# Editing a nanobody against an epimerase

The starting design was a 121-residue nanobody, modelled with all three of its CDR loops against an epimerase.

Target sequence: MQANPVSISLSSYGADFVRQRGQEQFLDLLAAAGVSRVELREELFASAPDAAALGRVIAALRLECLYSTPLELWTAQGVPDPLLVQKLEIARALGAVALKVSLGHFDEHCDVTALASLLPAQGPLLLVENDQTAQGGRIEPMLQFFQRVDPLGLRLGMTFDIGNWQWQGEPAPQAARQLGRWVRYVHCKAVQRRADGRLVAIPPQAADLQAWAALMAEFAPGVVRAVEYPLVGEDLLALTRAQVRHLSALGAAQELDHA

Starting nanobody: QVQLVESGGGLVQAGDSLRLSCAASGLTFDRYRMGWFRQAPGREREFVASISSFGITRYGTDSVKGRFAISRDNAKNTMYLQMNSLKPEDTAVYYCAAKSISRGPTEYEYWGQGTQVTVSS

Co-folded model of the target and the binder:
Amino acid sequence: MQANPVSISLSSYGADFVRQRGQEQFLDLLAAAGVSRVELREELFASAPDAAALGRVIAALRLECLYSTPLELWTAQGVPDPLLVQKLEIARALGAVALKVSLGHFDEHCDVTALASLLPAQGPLLLVENDQTAQGGRIEPMLQFFQRVDPLGLRLGMTFDIGNWQWQGEPAPQAARQLGRWVRYVHCKAVQRRADGRLVAIPPQAADLQAWAALMAEFAPGVVRAVEYPLVGEDLLALTRAQVRHLSALGAAQELDHA
Amino acid sequence: QVQLVESGGGLVQAGDSLRLSCAASGLTFDRYRMGWFRQAPGREREFVASISSFGITRYGTDSVKGRFAISRDNAKNTMYLQMNSLKPEDTAVYYCAAKSISRGPTEYEYWGQGTQVTVSS
């Protein structure tokens, strides 16, 4: 039975709604829907949570946790953001498997060994996402970053956001071919250009699912894929279950271990 | 029609135990987080405890932790509150409540009529 792990990024239920109700209030829904991972978003907390207590609830529901922060890894001054260690500690207190950040202002003057000194040998994996910005949403800076850090053997990988490439006009299939060996987490959304020229995230159609399955071939089998598109409806449990079913079927699954 | 019916209340002495039950009908029980609330005369309704469809519990104040234990039996569509070491300040009407996980985070939508617990000193 082929079933890849599916994550939900909680902004999918609507950022304002989630902020008002509390991210922790969605955990029962995710567990009932058969979700594998919850992506908690820093910007959706109305006030700082008790990270250890929240992490215990998530673990008791048998969900993996990922912590997402809007932090840019590389500042405009070419150094790692000084808050990185604090965000890693929050992720650790949550029991998160990973901390997700965006790339920020990476170029040839950045000292990747400074990053190495900040990353612990154990604890959450650091995942760097292509975002919608000019500095962090293009293939070449991301590729140069991963090529420079790869020899350091860091607990580091990529979040590949399928839809974000369109904001900078980058072709997602090319990005997958060039970056796929570092991808450890995939954000899924389709993108629509509106009449005013603005891009918005939308749920996938059948053609999008086919295209995403082709991208998954460039990533490790069993890579976790996340819903990051609007989930709107009267029955969120049924809606979420449908998304789990659709996304879990994409690409090759990791083979089961023998006893 | 959804119904939540509490039972097990009564008059007891300080230090005694009581077990409250909440029988639910007309809903798909395992799609609901169940909760206990209480209201003493002249006071606002207060959260006591809740339990998810997967058995994950939450408790209101430190004064109820360790003394009260919430549980549920999904096969019997019933939730329980075991109250030990009762104190006069536990005197209240205790309400059973349910909120759906299918509609996302909502307020508790269904409420029982309540059962009186009176703890005399």

All structures and outcomes here came from prediction rather than measurement, and real binding may differ. Residues are numbered sequentially along each chain, not by an antibody scheme.

In CDR1, Arg33 formed a salt bridge with target Asp28, while Arg31 lay against target Leu237, near the like-charged Arg241. In CDR2, Phe54 and Ile56 covered a hydrophobic patch around target Leu61. In CDR3, Ile101 rested on target Asp28, Ser102 made backbone hydrogen bonds with target Leu236 and Leu237, Pro105 sat among target Phe17, Arg21, Gln25 and Phe26, and Glu107 paired with that arginine.

Each step edited the nanobody's parent sequence, meaning the best design so far, and was compared with it.

## Charges around the interface

The first step, Arg31→Met/Ser102→Asp/Glu107→Lys, came out far behind in the prediction, with no reliable pose. Lys107 reversed the charge that had paired with target Arg21, and Asp102 put an acid near target Asp235. Either could have outweighed removing the repulsion at position 31, but the edits could not be separated.

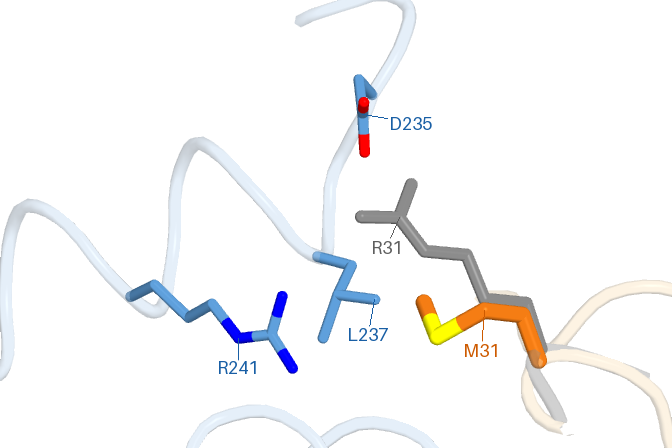
Arg31→Met laid onto the parent's pose near target Asp235, Leu237 and Arg241, with the old side chain gray, the new one orange and target residues blue. The close-ups each come from a single predicted structure, whose polar contacts are dashed; some don't hold up in repeat predictions, and the text doesn't count them.

Arg58→Lys, in CDR2, came out about level. Both side chains only grazed target Glu24 and Gln25, so exchanging one positive charge for another altered little. The parent sequence stayed.

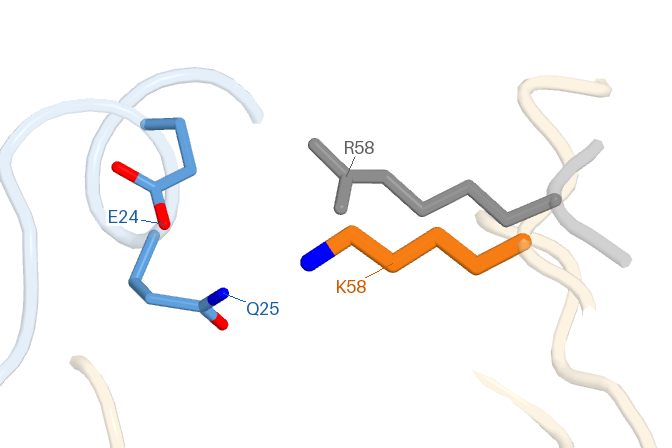
Arg58→Lys beside target Glu24 and Gln25.

## CDR3 and the target's phenylalanines

Gly104→Leu came out far ahead in the prediction. The glycine had only brushed target Leu29 and Leu236. The leucine packed against target Phe17 and Phe26, and its backbone hydrogen-bonded to Arg21. Nearby, Ser102 gained a hydrogen bond to target Asp235 and lost its bond to Leu237, while Pro105 gave up some packing. The leucine probably filled a hydrophobic space that glycine, lacking a side chain, had left empty. This became the parent sequence.

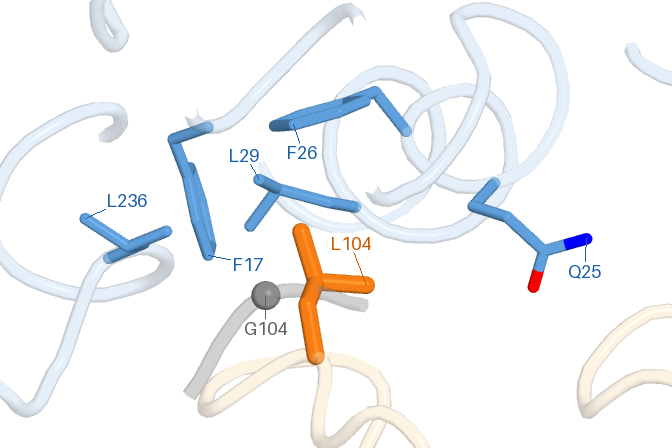
Gly104→Leu among target Phe17, Gln25, Phe26, Leu29 and Leu236.

## CDR2 and the surface around target Asp28

Phe54→Ile/Lys99→Gly/Thr106→Asp came out ahead, in a shifted pose. Ile54 kept the phenylalanine's contacts with target Asp28 and Leu61, but traded Ala31 and Ala32 for Leu27. In CDR3, Gly99 lost the lysine's faint contact with target Gln25, and Asp106 turned the threonine's hydrogen bond to target Arg21 into a salt bridge. The backbone of binder Thr57 also reached target Gln25. Better shape fit and charge pairing may both have helped, though this step could not apportion the credit. All three edits were carried forward.

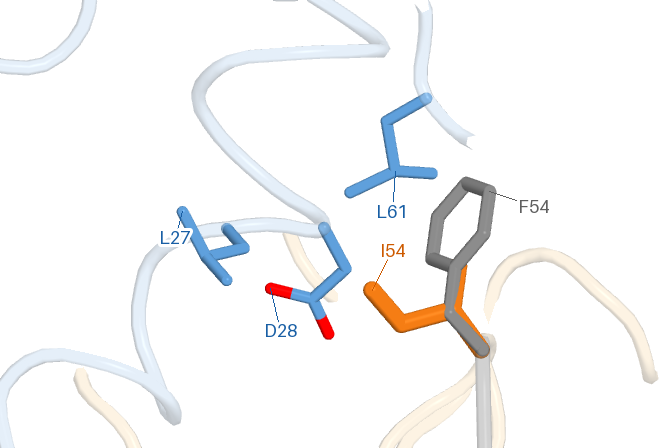
Phe54→Ile near target Leu27, Asp28 and Leu61, with the old binder laid onto the new pose.

With Ser53→Lys, the design fell far behind in the prediction and had no dependable pose. The serine had hydrogen-bonded to target Asp28. Lysine might seem a natural partner for an acid, but it was probably too long for this spot.

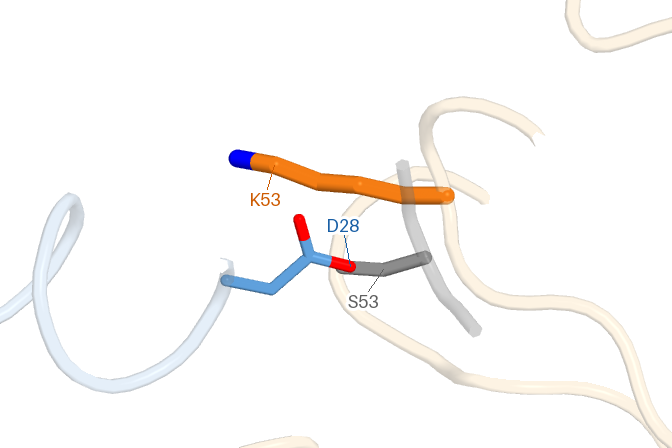
Ser53→Lys beside target Asp28.

Arg33→Lys/Ile56→Thr/Pro105→Val also came out far behind. Lys33 only skimmed target Asp28, where arginine had formed a salt bridge. Thr56 sat on target Ala60 and Leu61, whereas isoleucine had covered Glu24, Leu27 and Val57. Val105 lost the proline's packing on target Phe17, Gln25 and Phe26. The pose moved, and a new salt bridge from Arg31 to target Asp235 evidently did not compensate. No single edit could be blamed.

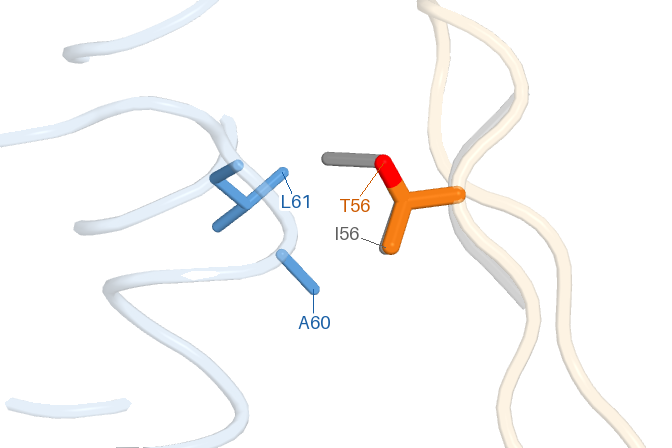
Ile56→Thr near target Ala60 and Leu61, with the old binder laid onto the new pose.

## CDR3 and the target's acidic loop

Glu107→Val moved ahead in the prediction and gave the new parent sequence. By then the glutamate no longer paired with target Arg21, and the valine made no lasting contact either. Elsewhere, Arg103 began to pack against target Glu234 and hydrogen-bond to its backbone. The effect may have been indirect, through the shape or charge of CDR3.

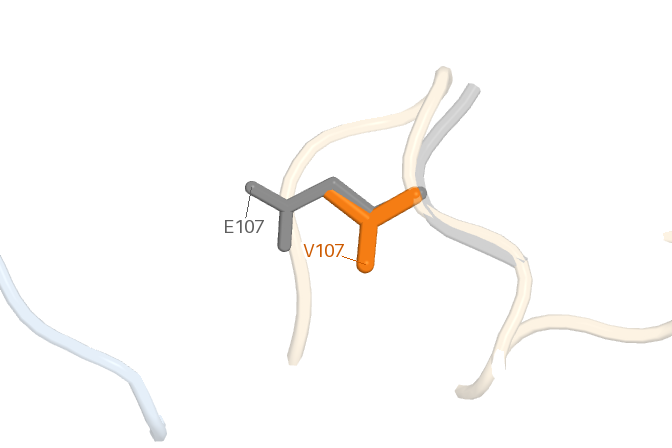
Glu107→Val, with no target residue close enough to be drawn.

Ser102→Asp came out behind. The backbone hydrogen bond with target Leu236 survived, and the aspartate touched Leu237. However, serine's packing on target Asp235 gave way to two negative charges close together, a likely source of repulsion.

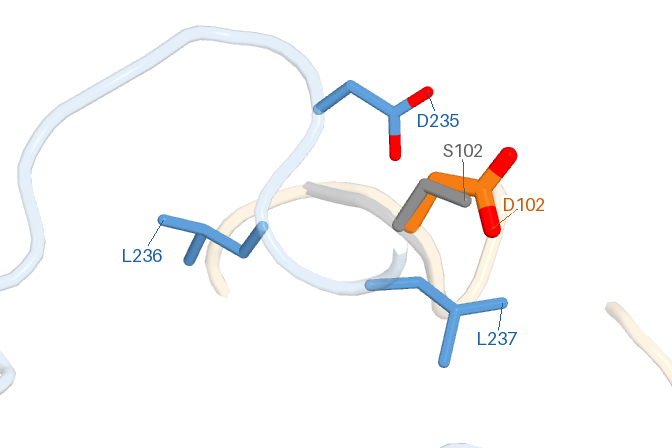
Ser102→Asp beside target Asp235, Leu236 and Leu237.

## The CDR1 edge

Arg31→Ile left the prediction essentially unchanged and was not kept. It removed the positive charge near target Arg241, but the isoleucine found no steady partner. Binder Ser53 gained a backbone hydrogen bond to target Asp28, without evident benefit.

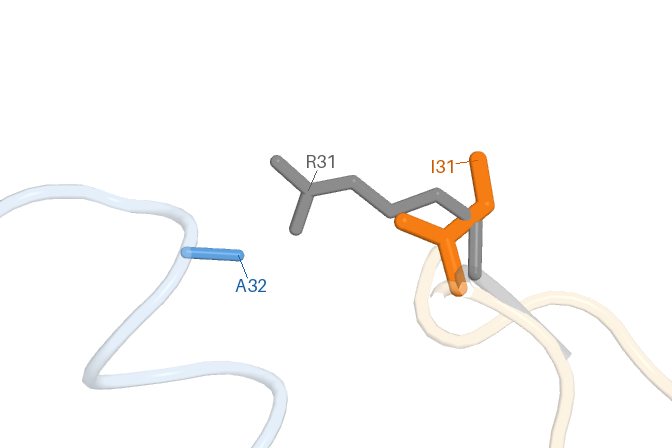
Arg31→Ile near target Ala32.

## Across CDR2 and CDR3

Ser53→Tyr/Leu104→Glu/Asp106→Asn came out far behind, and no trustworthy pose emerged. A bulky ring replaced a serine that lightly touched target Asp28. A charge replaced the leucine lying against target Phe17, Phe26 and Leu236, and a neutral amide replaced the salt-bridge partner of target Arg21. Each was a plausible cause.

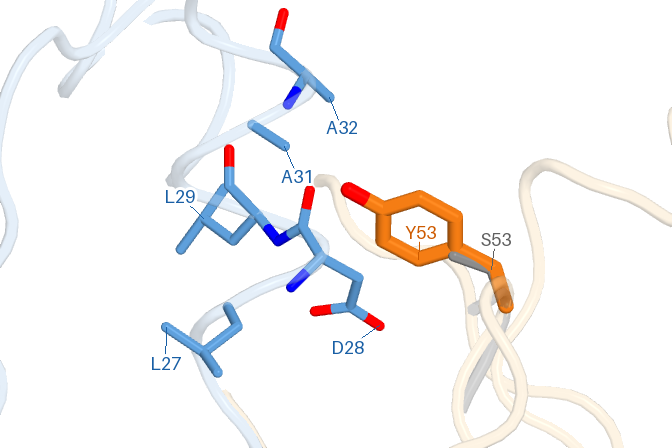
Ser53→Tyr laid onto the parent's pose near target Leu27, Asp28, Leu29, Ala31 and Ala32.

For Arg58→Gln/Ser102→Val/Pro105→Phe, the prediction was again far behind, without a credible pose. Arg58 had been lying against target Arg21 despite their like charges, Ser102 against Asp235, and Pro105 against Phe17, Gln25 and Phe26. The larger residues at 102 and 105 may have crowded the interface, and losing proline may have loosened the loop, but none was isolated here.

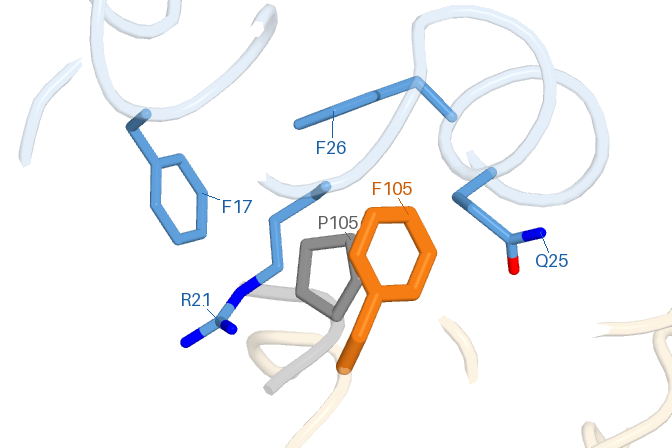
Pro105→Phe among target Phe17, Arg21, Gln25 and Phe26.

Ser102→Leu, on its own, landed far behind. Like aspartate, leucine kept the backbone bond with target Leu236 and touched Leu237, but stopped packing on Asp235. Binder Leu104 also lost contact with target Phe26. Since both an acidic and a hydrophobic replacement fell behind, serine's small size probably mattered.

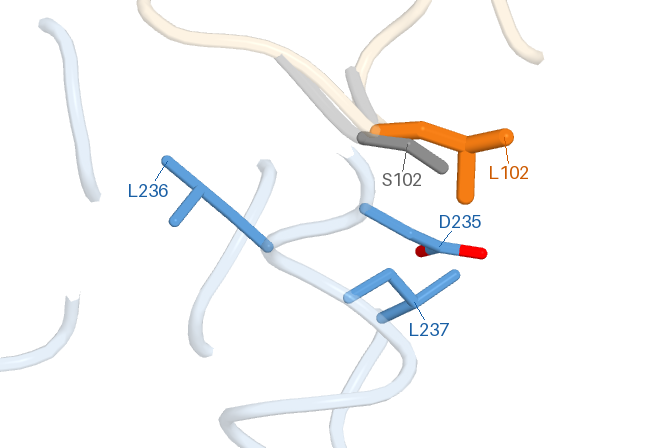
Ser102→Leu beside target Asp235, Leu236 and Leu237.

## CDR1 and CDR2 along the target's helices

Ser52→Lys came out far behind in the prediction. The serine had scarcely reached target Gln25 and Asp28, whereas lysine packed on both, hydrogen-bonded to the Gln25 backbone and formed a salt bridge with Asp28. Yet binder Arg33 lost its own salt bridge to Asp28, Ile101 lost its packing there, and Ile54 left target Leu27. The new contacts apparently displaced more valuable ones.

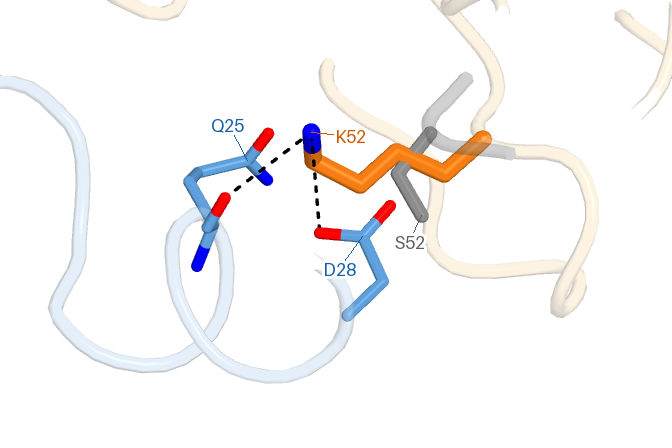
Ser52→Lys beside target Gln25 and Asp28.

Arg31→Ala was about even with the parent sequence, which stayed. Like isoleucine, alanine removed the charge near target Arg241 and made no stable contact, suggesting that this side chain mattered little in this pose.

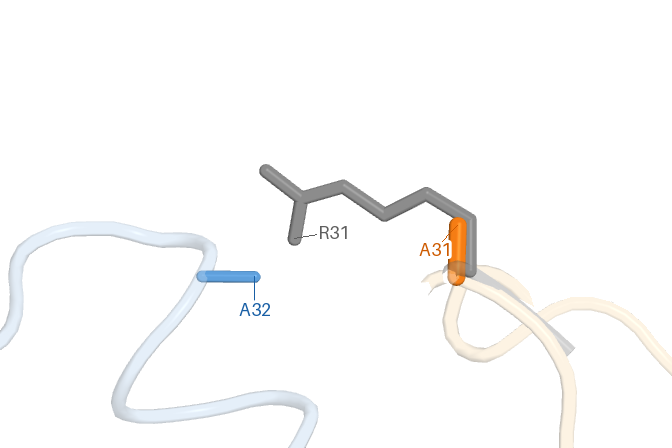
Arg31→Ala near target Ala32.

Ile54→Phe, which restored the starting residue, came out behind. The ring kept target Asp28 and Leu61 but reached Val57 in place of Leu27. This isolated one edit from the earlier trio and suggested that the compact, branched isoleucine fitted the patch better.

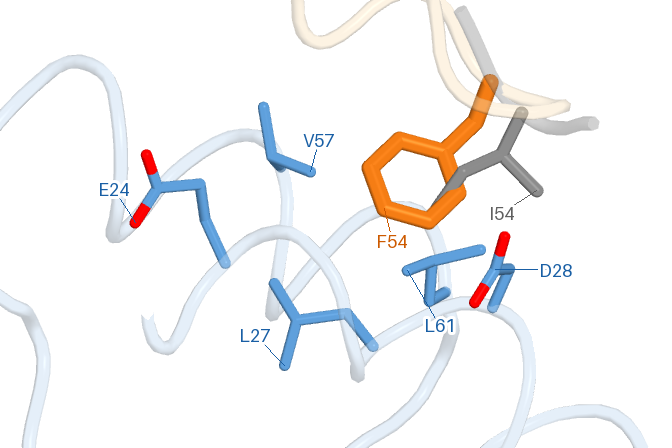
Ile54→Phe among target Glu24, Leu27, Asp28, Val57 and Leu61.

## The resulting interface

The best design carried Phe54→Ile/Lys99→Gly/Gly104→Leu/Thr106→Asp/Glu107→Val. It came out far ahead of the start in the prediction, with a confidently modelled interface.

Final nanobody: QVQLVESGGGLVQAGDSLRLSCAASGLTFDRYRMGWFRQAPGREREFVASISSIGITRYGTDSVKGRFAISRDNAKNTMYLQMNSLKPEDTAVYYCAAGSISRLPDVYEYWGQGTQVTVSS

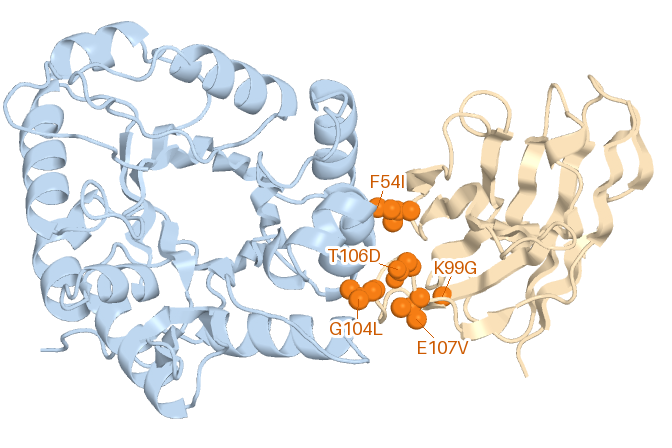
The final complex, with the target pale blue, the binder pale orange and side chains that differ from the start as orange spheres.

The predictions favored hydrophobic packing at two sites: binder Leu104 against target Phe17, Phe26 and Leu236, and binder Ile54 against target Leu27 and Leu61. Binder Pro105 and Ile56 extended these patches, while Arg33 paired with target Asp28 and Asp106 with target Arg21, although none of those four was tested alone.

They also favored a small, neutral serine at binder position 102, with its backbone bonded to target Leu236, and valine over an unpaired glutamate at 107. Binder position 31 tolerated isoleucine or alanine. The changes to avoid were extra bulk or negative charge at 102, an aromatic ring at 54, and long side chains at 52 or 53, where even a charge complementary to target Asp28 came out far behind.